Antibody Fv design against 5-carboxymethyl-2-hydroxymuconate Delta-isomerase

The target was 5-carboxymethyl-2-hydroxymuconate Delta-isomerase from Pseudoalteromonas: MPHFILEHSANLPIETEALVSQVQQFACACGLFDPTSVKTRAVAFEHFQLGDGKQGFIHLQIHMMAGRTLEQKQMLTEGALKLLLAKVGEHFALSVHCYDLLSDIYRKN

The starting heavy and light variable domains, each numbered sequentially, were: VH: QVQLVESGAEVKKPGSSVKVSCKASGGTFSRLNFSWVRQAPGRGLEWMGRFLVLQGKTNYAQNFPGRVTITADKSTSTVYMELRSLTSDDTAVYYCARLDLVIGIDVWGQGTMVTVSS VL: AIRMTQSPSTLSASVGDRVTITCRASQTIDEWLAWYQQKPGKAPKLLIYDASNLESGVPSRFSGSGSGTEFTLTISSLQPDDFATYYCQQQYDSTPLTFGQGTRLEIK

A model of the two together, with the target as the first chain:
């Protein structure tokens, strides 16, 4: 059920399909989700401006059902950040945040 | 900085079981993840299973069906691997290792020799 | 399980040589590949993760490359300390993690 959404500058030093695949595999390996329910996607931004002078950016949103502990959420976002840093390096502005979804208002087929 | 110290060598008879311990130091135990890997003499490396401490989750290799149990004791910062129904094919060095979900297996214990002989 | 195949099984080389060890995966593993060095009687030591990222403290003469199914470990100028067995390992499928059969690097 979790959705991993990569928002990124169009200038990544890695193929976007490869980045999506690696985020998918991290999500499947971290032990917090049923691997068959993980959905990962990316959108590129051709026009952007960054206040810190970085070369580009990746922001990862993780939308998941509520119920994980704060420590589990910290492990998830810290691990995902470490993955992104390994892929594109320190000259990119990198950020990860997860969001709790309420089961009463979430619907899927 | 994380260090893994395994229990001593063991000699076992076929049909018995062995339980190897791995004491972790230099980190916060609940934030560590572990893998067990074995190596038969003169052979390559074989993954046995993992334990994700914070999640409380274990996964086992399919080539040890029902024979492996990985557990932990947080009060002693120790992880255990028990292998049951031993045969001579289980003679190997058994490594505990730290598993980082991005880097992989990056810190190794010294290995525990388990010899299974009749 | 993802099968990892290394070549050559044994490699003889002289100090100062450039050596290359290859690793092939039975399916794409993207860049989720690590290289380990193991000396006799010792635990394996991580050299490279994510196909090309050098682990802290590993000499710069080691490098890794590749993606998908084909990967290489290169030692640009072989040193006496590099005499060891080298293993590749995939972590694209984390259960099970699988290793190549190893490449023994011998000094000629």

Every structure and outcome here was computed, and none was measured in an assay.

In round 1, the modeled complex suggested that light N53A left binding about unchanged. N53, in CDR-L2, had only grazed target A86, and alanine made no steady contact. Light S94 also lost its packing on target A29. The amide apparently contributed little in this setting, and the starting sequence remained the working design.

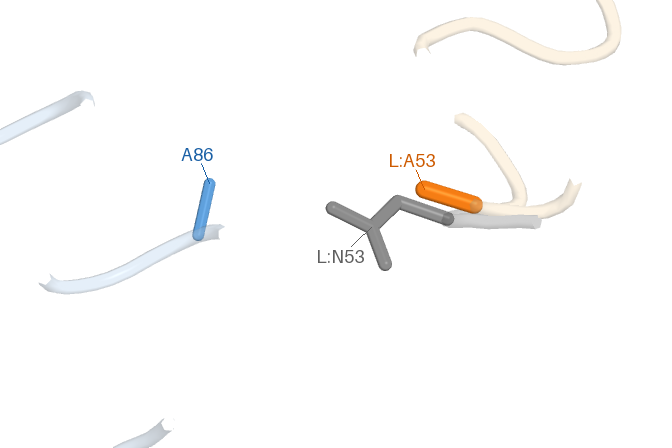
Light N53A beside target A86, with the old side chain in gray, the new one in orange and target residues in blue. Here and below, any dashes link polar atoms that lie close in one sampled model; only those that persist from model to model count as bonds in the text.

In round 2, light E31P, D50T, N53M and Y92Q together were likely a setback. Proline at 31, in CDR-L1, replaced a hydrogen bond to target Q22 with packing, and T50, in CDR-L2, traded the salt bridge to target K87 for a hydrogen bond and packing. M53 packed on target A86, while Q92, in CDR-L3, swapped packing on target Q25 for a backbone hydrogen bond. Light D30 also lost its bond to target S21. The weakened polar pairing may have been the cost, and the set was dropped.

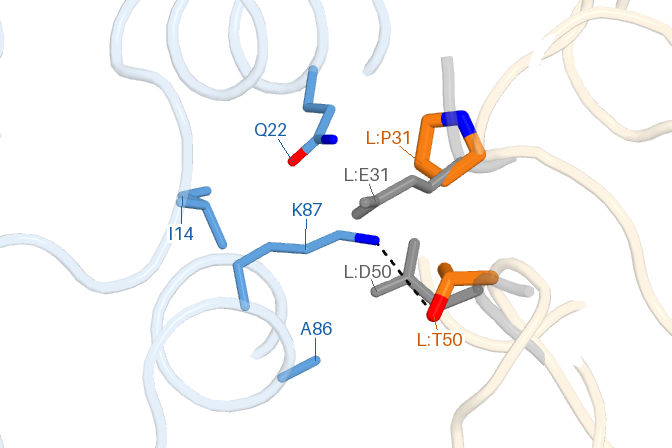
Light E31P and D50T with target I14, Q22, A86 and K87.

In round 3, heavy D100S and V102G with light E31Y were predicted to bind far worse than the working design. The model could not place the variant confidently, so its contacts were unknown. In CDR-H3, D100 had formed a salt bridge with target K82, and V102 had packed on target F26, K82 and L83. Serine lacks the charge and glycine the side chain for those jobs. Either could have mattered, as could the bulky ring replacing light E31 at target Q22. None was kept.

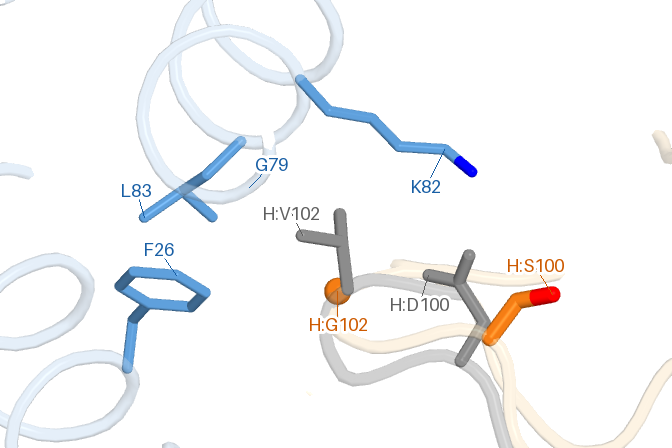
Heavy V102G and D100S laid onto the earlier design's pose, with target F26, G79, K82 and L83.

In round 4, modeling suggested that heavy D100Q and L101V with light D30N greatly loosened binding. Again no reliable pose emerged. The edits neutralized the partner of target K82, shortened the leucine resting on target C30, and put an amide in place of the acid bonded to target S21. Losing D100 was common to this round and the previous one, which pointed toward its charge without isolating it. The working design stood.

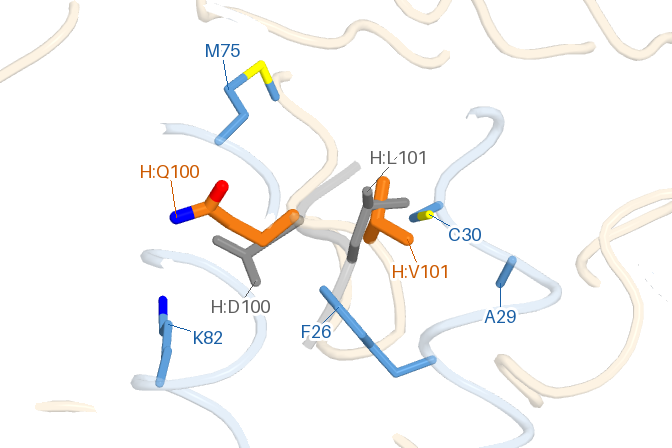
Heavy L101V and D100Q with target F26, A29, C30, M75 and K82.

In round 5, heavy L101Y was likely a step backward. Leucine had packed on target C30, whereas tyrosine packed on F26, A29 and C30 and hydrogen-bonded to the C30 backbone. Nearby, heavy V102 lost its contact with target F26. The ring may have been too bulky for this spot, though the contacts alone did not explain why touching more of the target fared worse. Leucine stayed.

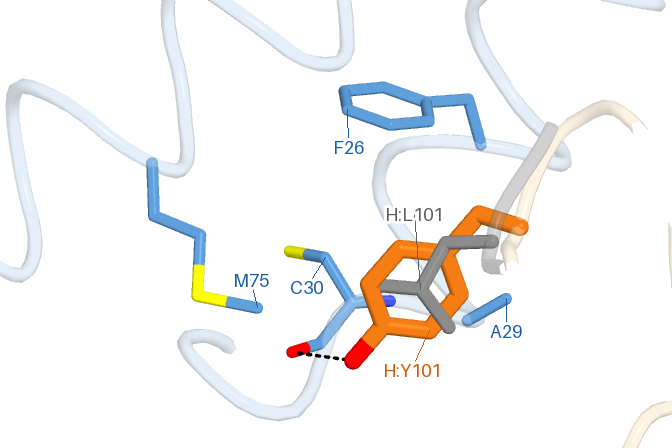
Heavy L101Y with target F26, A29, C30 and M75.

In round 6, light E31T was predicted to bind better than the working design. Glutamate had hydrogen-bonded to target Q22, and threonine kept that bond while adding one to target K87. A short side chain with a hydroxyl, able to both donate and accept hydrogen bonds, seemed to fit well between the amide and the lysine. T31 entered the working design.

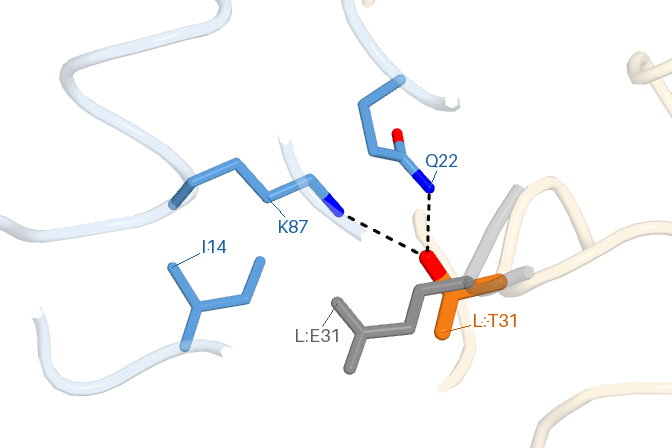
Light E31T with target I14, Q22 and K87.

In round 7, the modeled complex suggested that heavy I103E and I105L with light D30E and S94Y tightened binding. In CDR-H3, E103 kept the isoleucine's packing on target K82 and added a salt bridge, so the lysine now had acids at both heavy 100 and 103. Light E30, longer than aspartate, bonded to target Q22 as well as S21. Y94, in CDR-L3, packed on target A29, which serine had only brushed, while heavy 105 made no steady contact in either form. Heavy R31 also gained packing on target M75, and heavy K57 a bond to the backbone of target G31. Charge pairing and longer reach were both plausible contributors, and all four edits were carried forward.

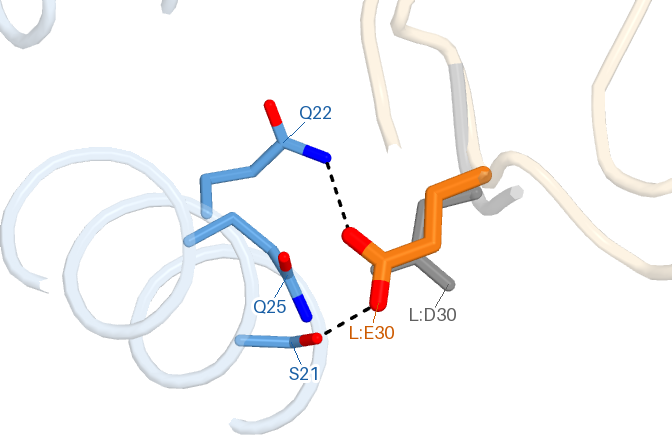
Light D30E with target S21, Q22 and Q25.

In round 8, heavy R50K and L54R with light E30D and T31A were likely a large setback. No dependable complex was predicted. In CDR-H2, R50 had bonded to the backbone of target A29, and L54 had packed on target E71, Q72 and M75. Lysine offers less reach than arginine, and a charge at 54 might sit poorly against methionine. The light edits shortened the acid serving target S21 and Q22 and removed the hydroxyl serving Q22 and K87. The blame could not be divided, and the set was discarded.

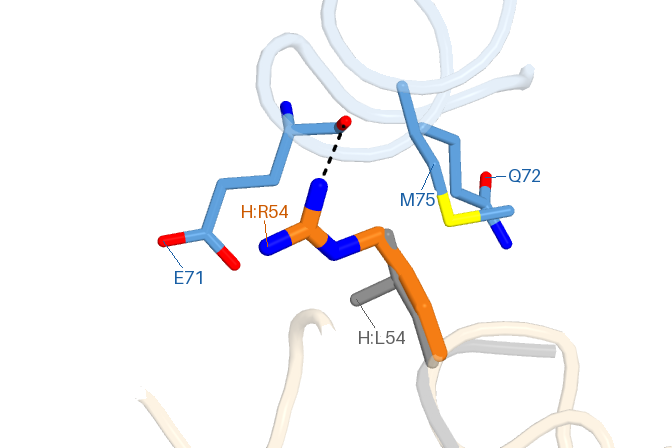
Heavy L54R with target E71, Q72 and M75.

In round 9, heavy Q55M and G56D with light Q91L had better predicted binding than the working design. Q55, in CDR-H2, had bonded to the backbone of target C30 and packed on G31 and L32. Methionine gave up that bond and packed on L32, Q72 and M75 instead. Heavy L54 gained a backbone hydrogen bond to target Q72, although heavy R31, K57 and V102 each lost contact with part of the target. Neither heavy 56 nor light 91 touched the target steadily before or after, so any effect of theirs was presumably indirect. The contacts did not single out a cause, and all three edits were kept.

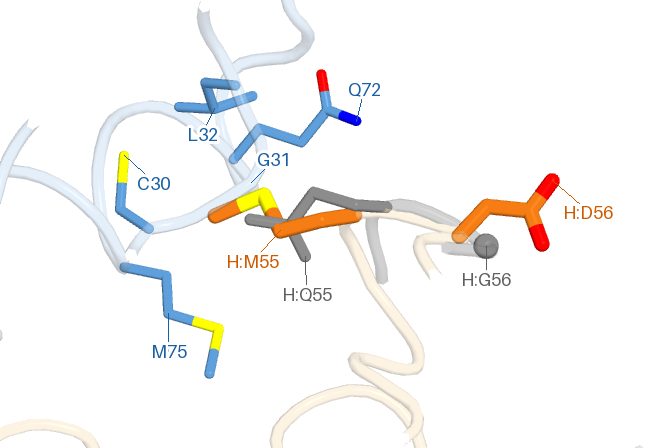
Heavy Q55M and G56D with target C30, G31, L32, Q72 and M75.

In round 10, modeling suggested that heavy N33V with light W32Y and Y92K loosened binding. Light W32, in CDR-L1, had bonded to target Q22 and spread across Q22, Q25, F26 and L83. The smaller tyrosine held the glutamines but no longer reached the hydrophobic F26 and L83. Light K92 kept a backbone bond to target Q25 but lost the ring's packing there, and heavy 33, in CDR-H1, only skimmed target M75 either way. Light T31 and N53 lost their bonds to target K87 and the A86 backbone. Reduced aromatic coverage was a reasonable explanation, and the edits were set aside.

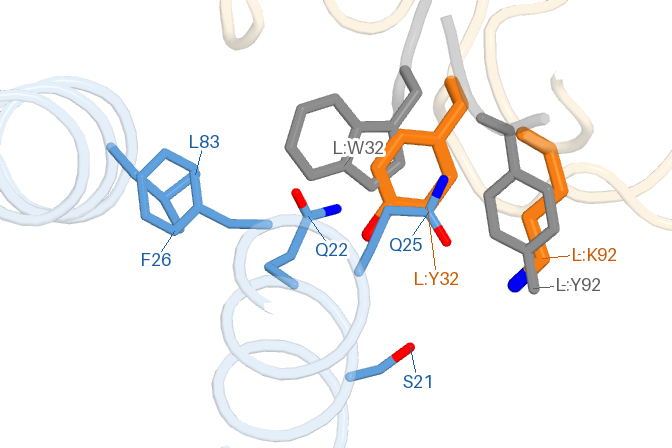
Light W32Y and Y92K with target S21, Q22, Q25, F26 and L83.

In round 11, heavy L54Y with light Y49F and Y94L was likely a change for the worse. Heavy Y54 bonded to the backbone of target C30 and retained M75 packing and the backbone bond to Q72, but lost the leucine's packing on E71 and Q72. Heavy R50 lost its bond to target A29, and heavy M55 and K57 lost packing, suggesting that the ring may have unsettled CDR-H2. Light 49, in the framework, still only grazed target A86, and light L94 still packed on target A29. Nothing was carried forward.

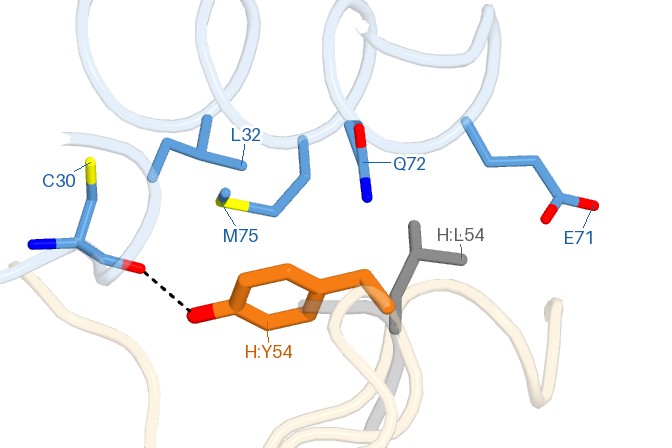
Heavy L54Y with target C30, L32, E71, Q72 and M75.

In round 12, heavy K57Q and V102E with light T31N were expected to bind far worse than the working design. Heavy Q57 still packed on target G31, and light N31 preserved the bonds to target Q22 and K87. The visible change was at heavy 102, where valine had packed on target K82 and L83 but glutamate made only glancing contact with K82, L83, A86 and K87. Heavy L101 and light W32 both lost target F26. A carboxylate on this hydrophobic patch was the main suspect, despite the lysines nearby. The set was rejected.

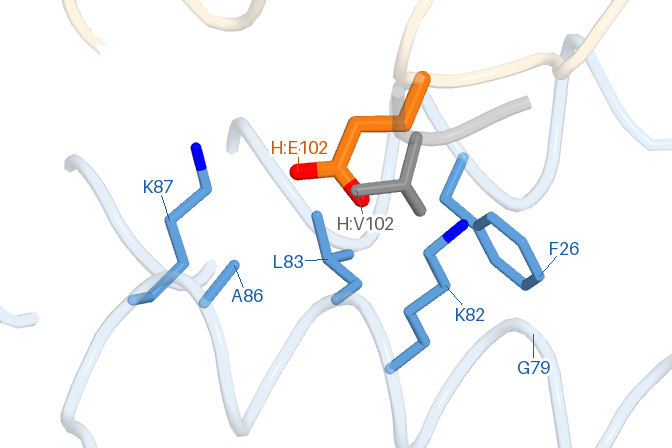
Heavy V102E with target F26, G79, K82, L83, A86 and K87.

In round 13, the modeled complex suggested that light T31V, W32Y and D50E greatly loosened binding. Valine has threonine's shape without its hydroxyl, and it lost the bonds to target Q22 and K87. Y32 retained only the packing on target Q25. E50 kept the salt bridge to K87, which was evidently not enough. Heavy V102 lost packing on target K82, and light Y92 on Q25. The losses in CDR-L1 seemed the likeliest cause, and the working design was unchanged.

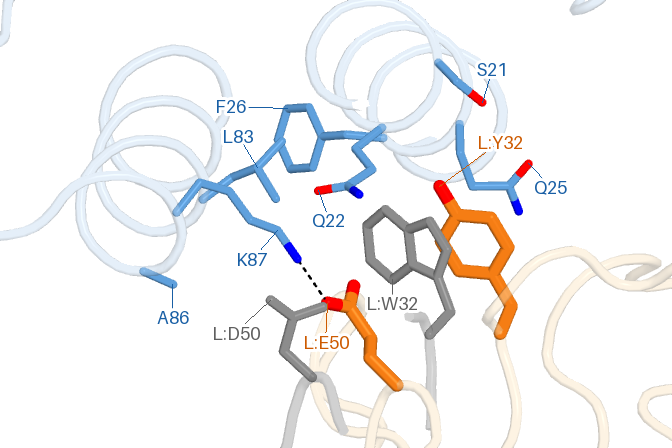
Light W32Y and D50E with target S21, Q22, Q25, F26, L83, A86 and K87.

In round 14, heavy L101V with light T31E, W32V and D50Y was likely a setback. Light Y50 packed on target L83 and K87 in place of the salt bridge, which light E31 took over while losing the bond to target Q22. Light V32 scarcely reached target Q25, giving up the tryptophan's broad contact. Heavy V101 kept target F26 but exchanged C30 for A29. Relocating the salt bridge and adding a ring at 50 apparently did not make up for these losses, and none of the edits was retained.

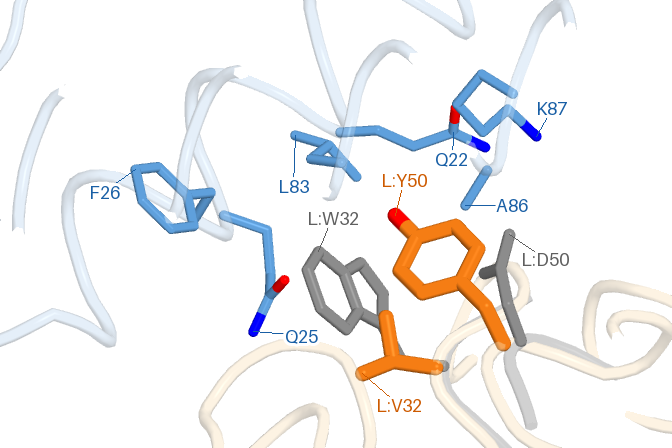
Light D50Y and W32V with target Q22, Q25, F26, L83, A86 and K87.

In round 15, heavy L101A with light D50F and N53Y had far worse predicted binding than the working design. Heavy A101 kept target F26 but fell short of C30. Light F50 packed on target L83 and K87 with no salt bridge, and light T31 lost its bond to K87 too. Light Y53 kept the bond to the backbone of target A86 and added packing there. Leaving K87 without a polar partner, and thinning the packing at heavy 101, may have outweighed the new aromatic contacts. The set was dropped.

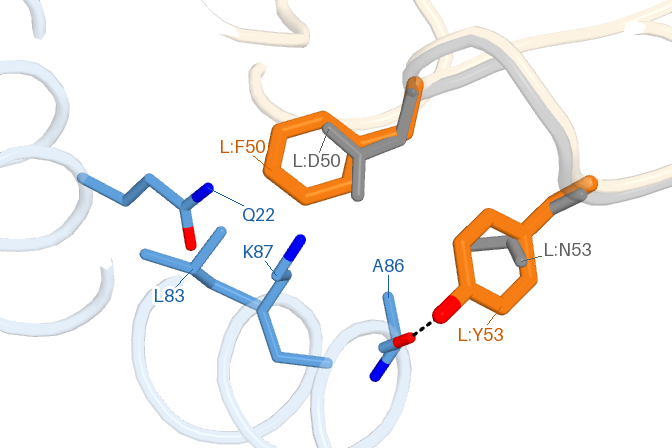
Light D50F and N53Y with target Q22, L83, A86 and K87.

In round 16, modeling suggested that heavy M55E with light P96G tightened binding. E55 packed on target G31 and L32, giving up methionine's contacts with Q72 and M75, and heavy L54 lost its backbone bond to Q72. Meanwhile heavy R31, in CDR-H1, gained packing on target E71, Q74 and M75. Light 96, in CDR-L3, made no steady contact as proline or glycine. Since E55 formed no salt bridge, the gain may have come from the loops settling differently, but neither edit could be credited alone. Both were kept.

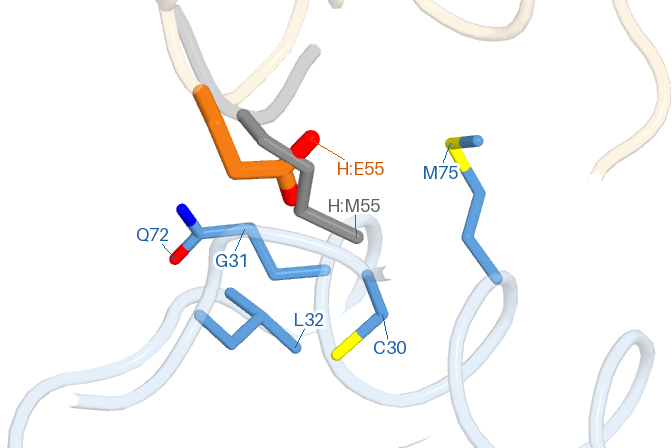
Heavy M55E with target C30, G31, L32, Q72 and M75.

That design was the best overall, with a confidently modeled interface and predicted binding far better than the start. It carried heavy Q55E, G56D, I103E and I105L, and light D30E, E31T, Q91L, S94Y and P96G: VH: QVQLVESGAEVKKPGSSVKVSCKASGGTFSRLNFSWVRQAPGRGLEWMGRFLVLEDKTNYAQNFPGRVTITADKSTSTVYMELRSLTSDDTAVYYCARLDLVEGLDVWGQGTMVTVSS VL: AIRMTQSPSTLSASVGDRVTITCRASQTIETWLAWYQQKPGKAPKLLIYDASNLESGVPSRFSGSGSGTEFTLTISSLQPDDFATYYCQQLYDYTGLTFGQGTRLEIK

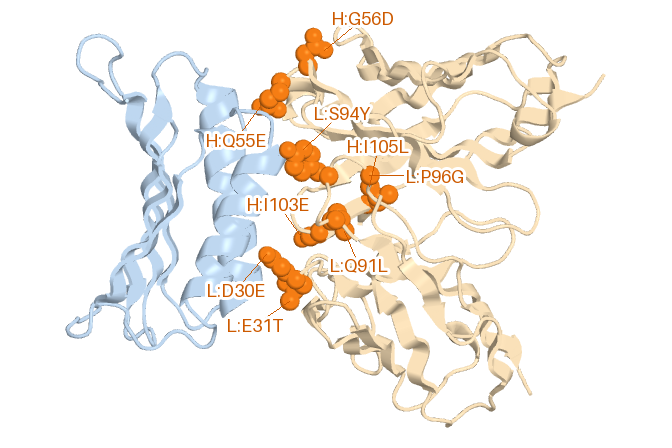
The whole final complex, with the target in pale blue, the binder in pale orange and side chains that differ from the start as orange spheres.

The predictions favored a hydrophobic center bordered by charged and polar partners. Target F26, C30 and L83 were best served by midsized aliphatic residues, heavy L101 and V102, together with the broad ring of light W32. Target K82 was paired with acids at heavy 100 and 103, and target K87 with light D50 and the hydroxyl of light T31, the only improvement traced to a single edit. Light E30 supplied hydrogen bonds to target S21 and Q22, and tyrosines at light 92 and 94 covered target Q25, C28 and A29. Toward the other end, heavy R50 and K57 bonded to the target backbone at A29 and G31, heavy L54 packed on target E71, Q72 and M75, and heavy R31 formed salt bridges with target E71 and E78. Heavy 55 accepted varied side chains against target L32.

The predictions argued against tyrosine at heavy 101. With less certainty, because the edits came in groups, they also disfavored shrinking heavy L101 or light W32, putting glycine or an acid at heavy 102, neutralizing heavy D100, replacing light D50 or heavy L54, and using a nonpolar residue at light 31. Added contact was not enough in itself, and the favored designs kept both lysines paired and the hydrophobic center covered.